# Changing a minibinder against the nitroreductase NfnB

An aspartate on one helix of NfnB, a bacterial nitroreductase, marked this site, placing a negative charge beside a largely nonpolar stretch of alanine, leucine and valine. A 66-residue minibinder lay against that surface with its β-strands. All structures and effects on binding described here were predicted by a model, and none was measured in an experiment.

Target sequence: MSVRQLLTSRSSTRGFLDKPVADEVLHQIFSDAQQSPSNCNTQPWKTHVISGEKKDALSALLVTEVMSGKPPSPDFDWTVSYQGDHRERQFGSASALYGALGIERQDKQARGAAMIKNWQFFGAPHAVFFTMEKYLNIMGAVDLGIYAQSLALLLAEQGIGCCMQGALGQFPAPVREFLSLSDSEGVLFGMSFGYPDPDAAINQAKTDRVSLDTAVNFVA

Starting binder: MKGIKISTVEGKNYIVIRIKDKDKPDYVSFIVKLKNSETGEYDVYILIPFLKTFKTLKYKIPKELL

Modelled complex:
Amino acid sequence: MSVRQLLTSRSSTRGFLDKPVADEVLHQIFSDAQQSPSNCNTQPWKTHVISGEKKDALSALLVTEVMSGKPPSPDFDWTVSYQGDHRERQFGSASALYGALGIERQDKQARGAAMIKNWQFFGAPHAVFFTMEKYLNIMGAVDLGIYAQSLALLLAEQGIGCCMQGALGQFPAPVREFLSLSDSEGVLFGMSFGYPDPDAAINQAKTDRVSLDTAVNFVA
Amino acid sequence: MKGIKISTVEGKNYIVIRIKDKDKPDYVSFIVKLKNSETGEYDVYILIPFLKTFKTLKYKIPKELL
Repeated sequence: MSVRQLLTSRSSTRGFLDKPVADEVLHQIFSDAQQSPSNCNTQPWKTHVISGEKKDALSALLVTEVMSGKPPSPDFDWTVSYQGDHRERQFGSASALYGALGIERQDKQARGAAMIKNWQFFGAPHAVFFTMEKYLNIMGAVDLGIYAQSLALLLAEQGIGCCMQGALGQFPAPVREFLSLSDSEGVLFGMSFGYPDPDAAINQAKTDRVSLDTAVNFVA
Repeated sequence: MKGIKISTVEGKNYIVIRIKDKDKPDYVSFIVKLKNSETGEYDVYILIPFLKTFKTLKYKIPKELL
């Protein structure tokens, strides 16, 4: 498949088969992802791939933390309250997701249950935490974003779906303890991945893209 | 209780015990965490699947009972 075909056909996958990705395939994909560019070739990403019983135990720890009522305490200040057109698009994507789940806007209980799925990794057999040194600023985060998108396309080439998740950066303390991360290493975000479940209605959520004229200004 | 599996994962300051049918989602999870190293107090959480989310029970347990 071409890069164009991968970009136009992929979407966030939130329903997965139990089937794990074979170790050989994982190792090839993550090896190829190391070709991602970064500022000054610093390659600041640290990638923590978690599977099996350890993934499920980490999920239990995270769900317990989230259910405790503690406020999010991310290692990096990336929290945004979207405005204007960005807020409208945020509503559009949320509507598509809850529509696919059959969840009504006013049903706060069902929406809360859907949100907790982030810390269950949407039932995926694999989860990733992307970390970097805390001293890194916005350009380090750009480098991790480029790396994560390269990874997403490599996964898509192998028929593997993924969902990038800012939520996985919201409660870093259980992650830090579980992975034995040093205090200088911060959790930026994460990703769930596996083979898409063709019967999962949530995978049918579709999001629009703004027009070229809205997004791009060609100046000559 | 055929096919019941208990999975235990230990860290430095926690133990996660998951009880499930062999290849099925957890029925319940027990999380034991060290809350205060000076007093030796432990928090025990019981995580129970309920209504597509979870019900969490929390107990504070003195070290001498563990």

The aspartate, D56, formed a salt bridge with binder R18. Nearby, binder V9 and V16 covered target A57, with V16 also reaching L61, while binder Y14 lay against target L61, E177 and F178. Binder I31 and L47 met target A60, and binder Y45 met target T64. Each mutant was made from the running best, initially this design, and compared with it.

Mutant 1. F54H, in the binder's fifth strand, sharply decreased predicted affinity. The phenylalanine had rested against target V63 and Q120, whereas the histidine mutant could not be placed reliably. A more polar ring may have suited that spot poorly, although this did not establish that the position needed a ring at all. The starting design remained the running best.

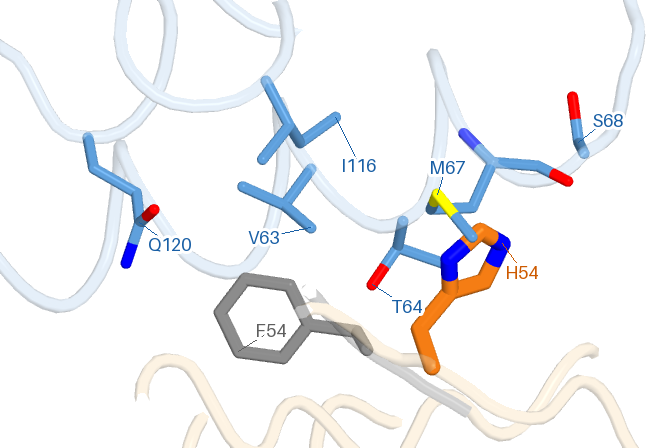
F54H overlaid on the earlier pose, with the old side chain gray, the new one orange, and target residues including V63 and Q120 blue. Only one of the repeated predictions is pictured each time, with dashes for its possible hydrogen bonds; only those that persist from model to model count as bonds in the text.

Mutant 2. With N13D+K52S, both in binder loops, predicted affinity fell steeply. N13 had only grazed target E177; D13 made a backbone hydrogen bond to it but also brought like charges together. Position 52 hardly reached target A113 before or after, and binder V9 gained contact with target F178. Repulsion between the carboxylates plausibly outweighed the gains, though neither change was tested alone.

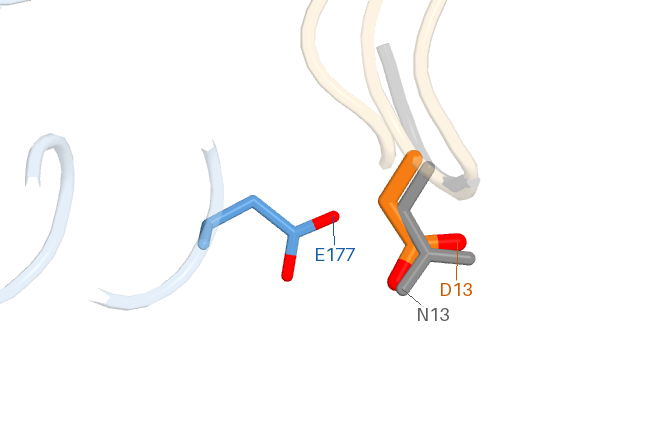
N13D beside target E177.

Mutant 3. K5N+L47F also brought a large decrease in predicted affinity. K5, in the binder's first strand, had no stable partner, while L47, in the fourth, had touched target A60 and V63. No dependable binding mode emerged for the mutant, so the loss could not be assigned to either change.

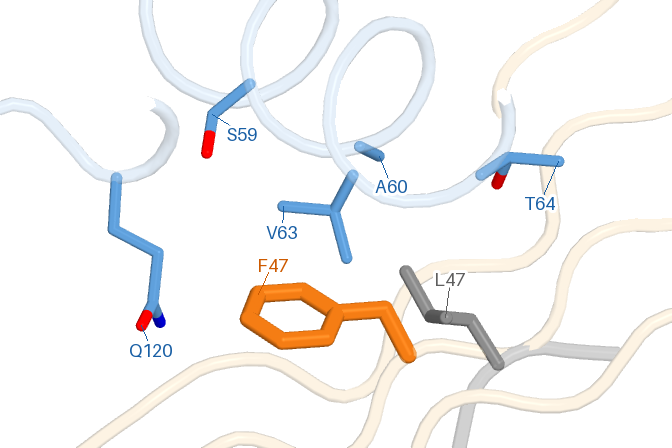
L47F overlaid on the earlier pose, near target A60, V63 and T64.

Mutant 4. Predicted affinity dropped far below that of the running best with V16E. This second-strand valine had covered target A57 and L61, and with glutamate the binder's placement became uncertain. The likely cost was burying a carboxylate against side chains that could not replace its hydrogen bonds to water.

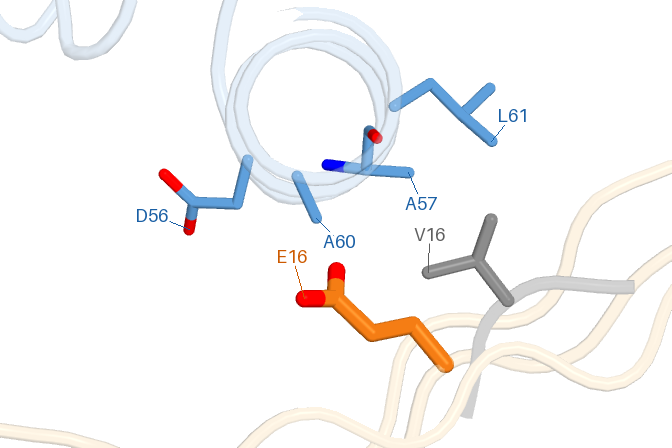
V16E with target D56, A57, A60 and L61.

Mutant 5. S7F, in the first strand, greatly decreased predicted affinity. The serine had hydrogen-bonded to target E53, and the mutant had no well-defined pose. A phenyl ring cannot make that bond, and its bulk may also have been hard to accommodate beside the glutamate.

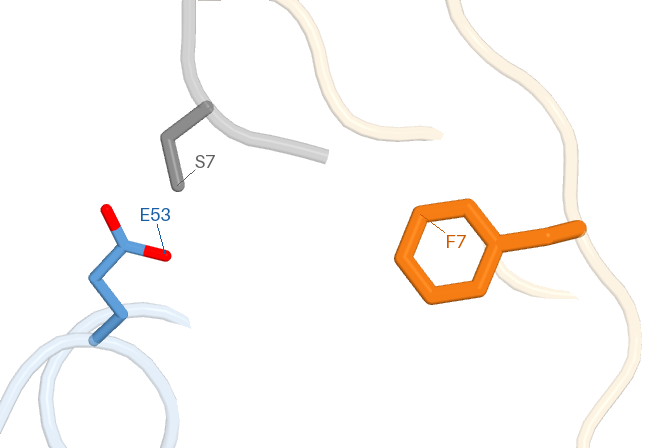
S7F overlaid on the earlier pose, beside target E53.

Mutant 6. I31Q, in the third strand, lowered predicted affinity by a wide margin. Isoleucine had sat against target A60, but no reliable arrangement was found with glutamine. An alanine methyl group offers an amide nothing to bond with, so this spot probably preferred a hydrocarbon side chain.

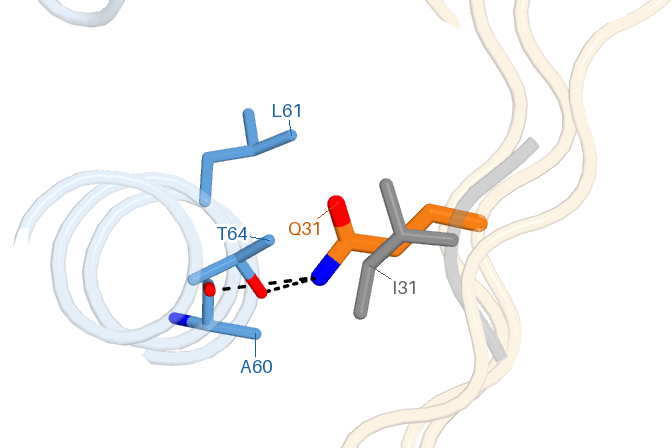
I31Q with target A60, L61 and T64.

Mutant 7. P49E, in the fourth strand, increased predicted affinity. Proline had made no lasting contact, whereas glutamate hydrogen-bonded to target Q120. The binder also shifted: its V9 reached target F178 and its N13 engaged target E177 through packing and a backbone hydrogen bond, while its L47 left target V63. The gain could have come from the new bond, from freeing the strand of proline's constraints, or from the altered seating. P49E was carried forward.

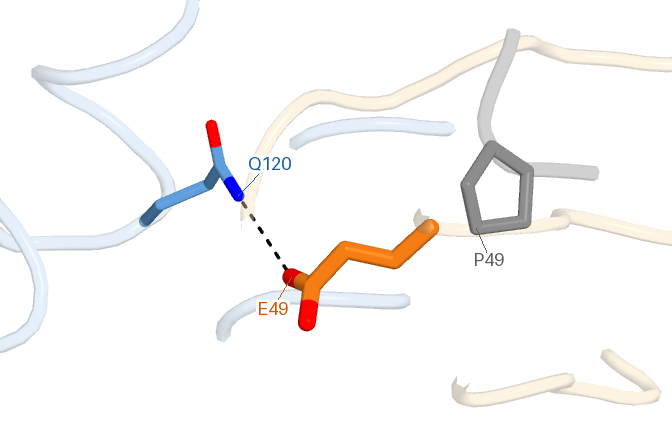
P49E beside target Q120.

Mutant 8. K12Y, made on this new running best, caused a steep decrease in predicted affinity. The loop lysine had only brushed target E177, yet the tyrosine mutant could not be positioned with confidence. Losing a positive charge near that glutamate may have mattered, but so faint a contact did not explain the size of the effect.

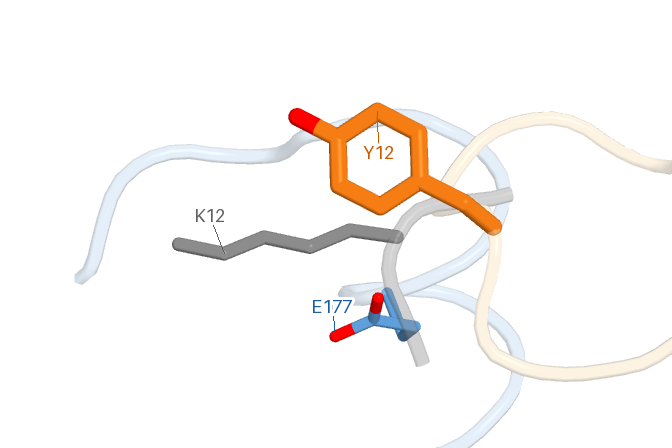
K12Y overlaid on the earlier pose, near target E177.

Mutant 9. Predicted affinity fell heavily with S7L. In the running best, this serine lay against target E53, and leucine left the complex poorly defined. Together with S7F, the result suggested that a large, greasy side chain was a poor neighbour for that acidic residue.

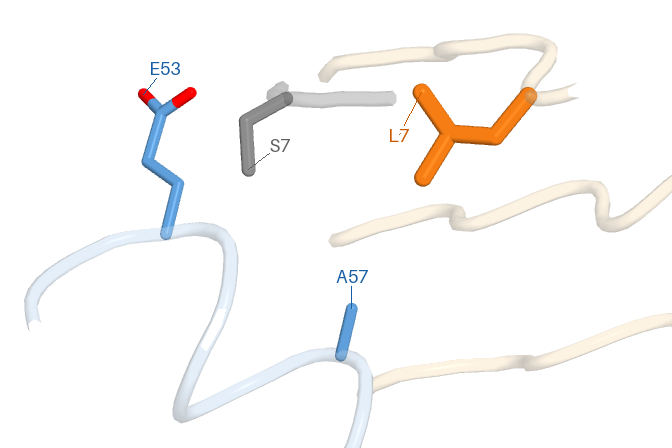
S7L overlaid on the earlier pose, near target E53 and A57.

Mutant 10. N13S+Y14F produced a large decrease in predicted affinity. Binder N13 had held target E177 through backbone and side-chain hydrogen bonds, and Y14, in the second strand, had lain against target L61, E177 and F178. The mutant gave no trustworthy pose. Serine's shorter reach, the missing tyrosine hydroxyl, or both could have loosened this end of the interface.

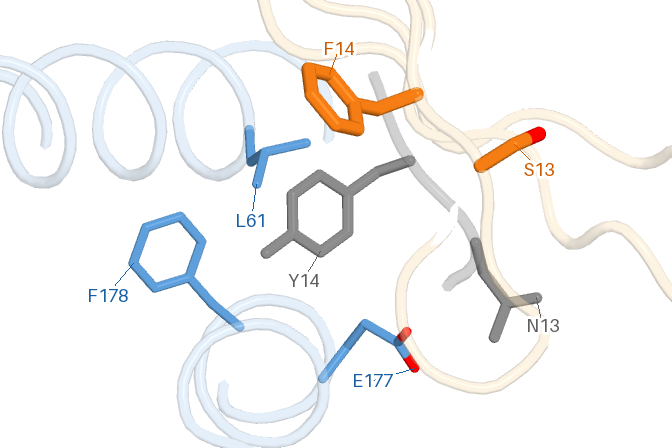
N13S+Y14F overlaid on the earlier pose, with target L61, E177 and F178.

Mutant 11. L47F, this time alone, left predicted affinity essentially unchanged. The ring kept contact with target A60 and reached V63. Binder E49 gained packing against target Q120, and binder F54 traded target V63 for L101 and A114, but binder K52 lost its backbone hydrogen bonds to target K117 and Q120. Gains and losses apparently cancelled, and the change was not kept. This cast suspicion on K5N in mutant 3, although that design had lacked P49E.

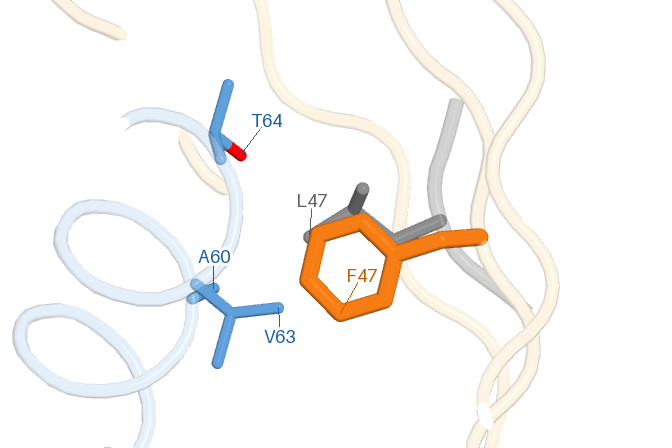
L47F with target A60, V63 and T64.

Mutant 12. With V16T+K58R, predicted affinity decreased sharply. Binder V16 had covered target A57 and L61, while K58, in the fifth strand, had leaned on target M67 and hydrogen-bonded to its backbone. The new contacts could not be read with confidence. Threonine has nearly valine's shape, making its hydroxyl a reasonable suspect on a nonpolar patch, but the arginine could also have contributed.

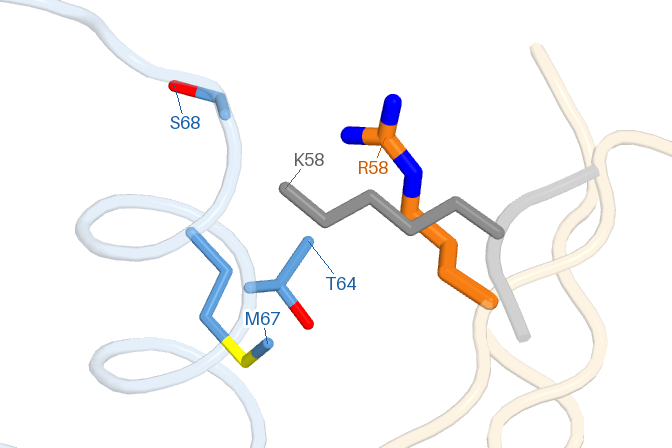
K58R overlaid on the earlier pose, near target T64, M67 and S68.

Mutant 13. V16S by itself was enough to decrease predicted affinity greatly. Valine's fit against target A57 and L61 gave way to an uncertain pose. Glutamate, threonine and serine differed in size but all added polarity here, which supported the inference that this patch needed nonpolar cover.

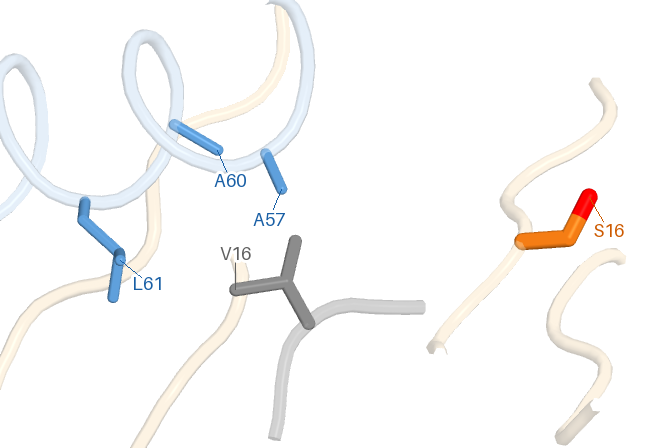
V16S overlaid on the earlier pose, with target A57, A60 and L61.

Mutant 14. Predicted affinity rose with K52S+K55E. Binder K52 had made a salt bridge to target D18 and backbone hydrogen bonds to K117 and Q120, none of which serine kept. Position 55, in the fifth strand, had no steady partner before or after. Binder L47 regained target V63, binder E49 exchanged its hydrogen bond to target Q120 for packing, and binder F54 moved from target V63 and Q120 to K117. These contacts did not readily explain the gain, and neither change could be credited alone. Both joined P49E in the running best.

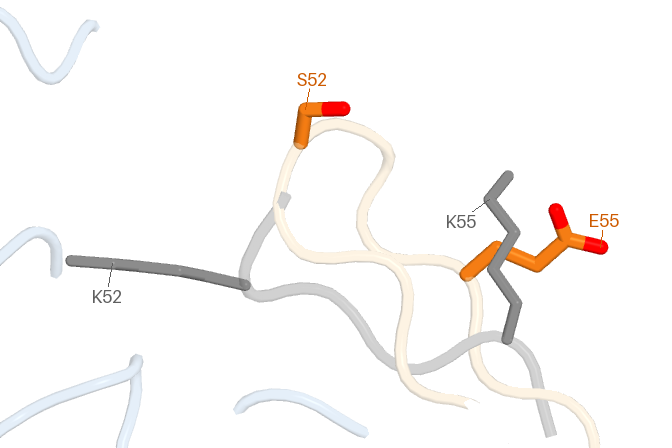
K52S+K55E, with the old binder overlaid on the new pose and no target residue close enough to be drawn.

Mutant 15. K5E decreased predicted affinity. The first-strand lysine had just skimmed target E53; glutamate found no consistent partner, and the binder adopted a different pose. A longer-range attraction to the acidic surface around target E53 and D56 may have been lost, which would also fit the earlier mutant containing K5N. The lysine stayed.

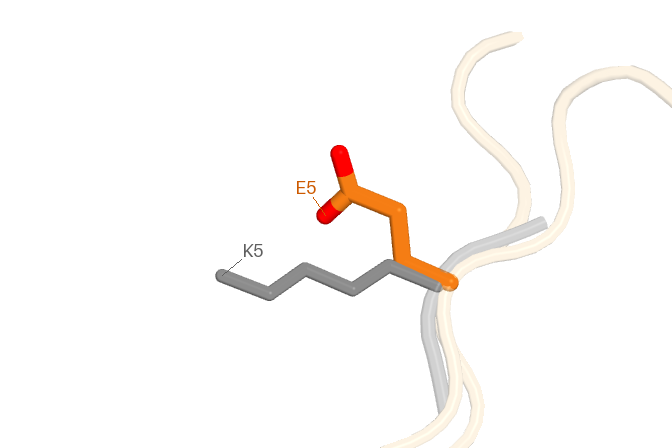
K5E, with the old binder overlaid on the new pose and no target residue within drawing range.

Mutant 16. F54G gave an increase in predicted affinity and was kept. The phenylalanine had by then been resting on target K117, and glycine replaced that contact with a backbone hydrogen bond to target Q120. Removing the side chain may have let the main chain approach or turn toward the glutamine. Histidine, still bulky, would not have offered that freedom, though it had been tried in a different background.

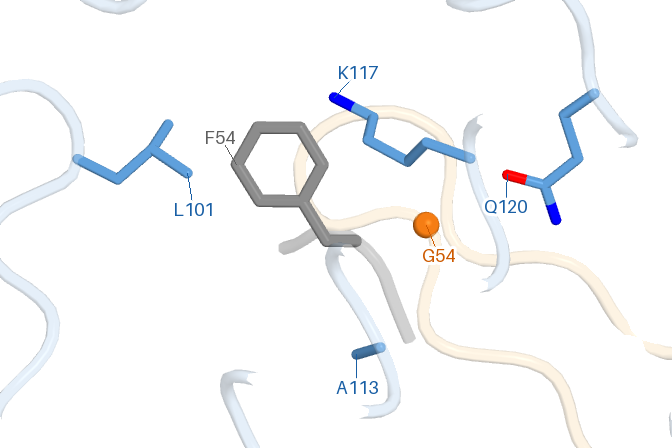
F54G with target L101, A113, K117 and Q120.

The best design overall carried P49E+K52S+F54G+K55E. Its predicted affinity was far above that of the starting binder, and its interface was modelled with confidence.

Final binder: MKGIKISTVEGKNYIVIRIKDKDKPDYVSFIVKLKNSETGEYDVYILIEFLSTGETLKYKIPKELL

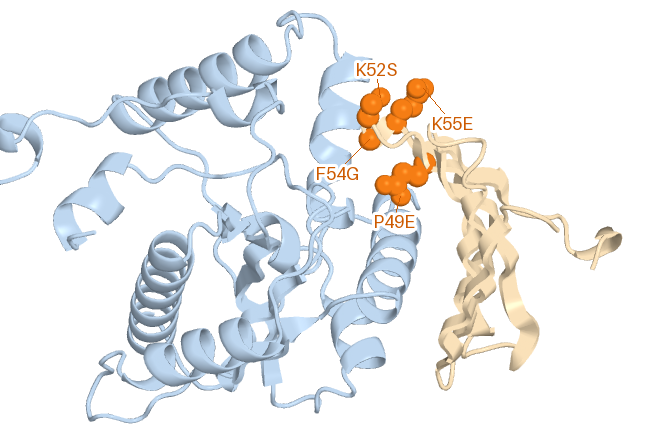
The whole final complex, with the target pale blue, the binder pale orange, and side chains that differ from the start as orange spheres.

Against this target, the predictions favored a nonpolar centre over the helix bearing A57, A60, L61 and V63. In the final binder, V9, Y14, V16, F30 and L47 supplied it, with F30 on target A60 where I31 had earlier made contact. Valine was preferred at binder position 16, while position 47 accepted leucine or, alongside P49E, phenylalanine.

Around that centre, the favored partners were more polar. Binder R18 paired with target D56, the small S7 sat beside target E53, and N13 hydrogen-bonded to target E177. Binder Y45 covered target T64, and K58 bonded to the backbone of target T64 and M67. Target Q120 was met by packing from binder E49 and hydrogen bonds from T56 and the G54 backbone, while binder S52 made a backbone hydrogen bond to target K117. Here the predictions preferred glutamate to proline at position 49 and glycine to a ring at 54.

The predictions disfavored polar replacements at binder positions 16 and 31, bulky nonpolar ones at 7, and the tested replacements of K5 and K12. Less certainly, because those changes came in pairs, they also argued against disturbing N13, Y14 or K58, or placing a negative charge next to target E177.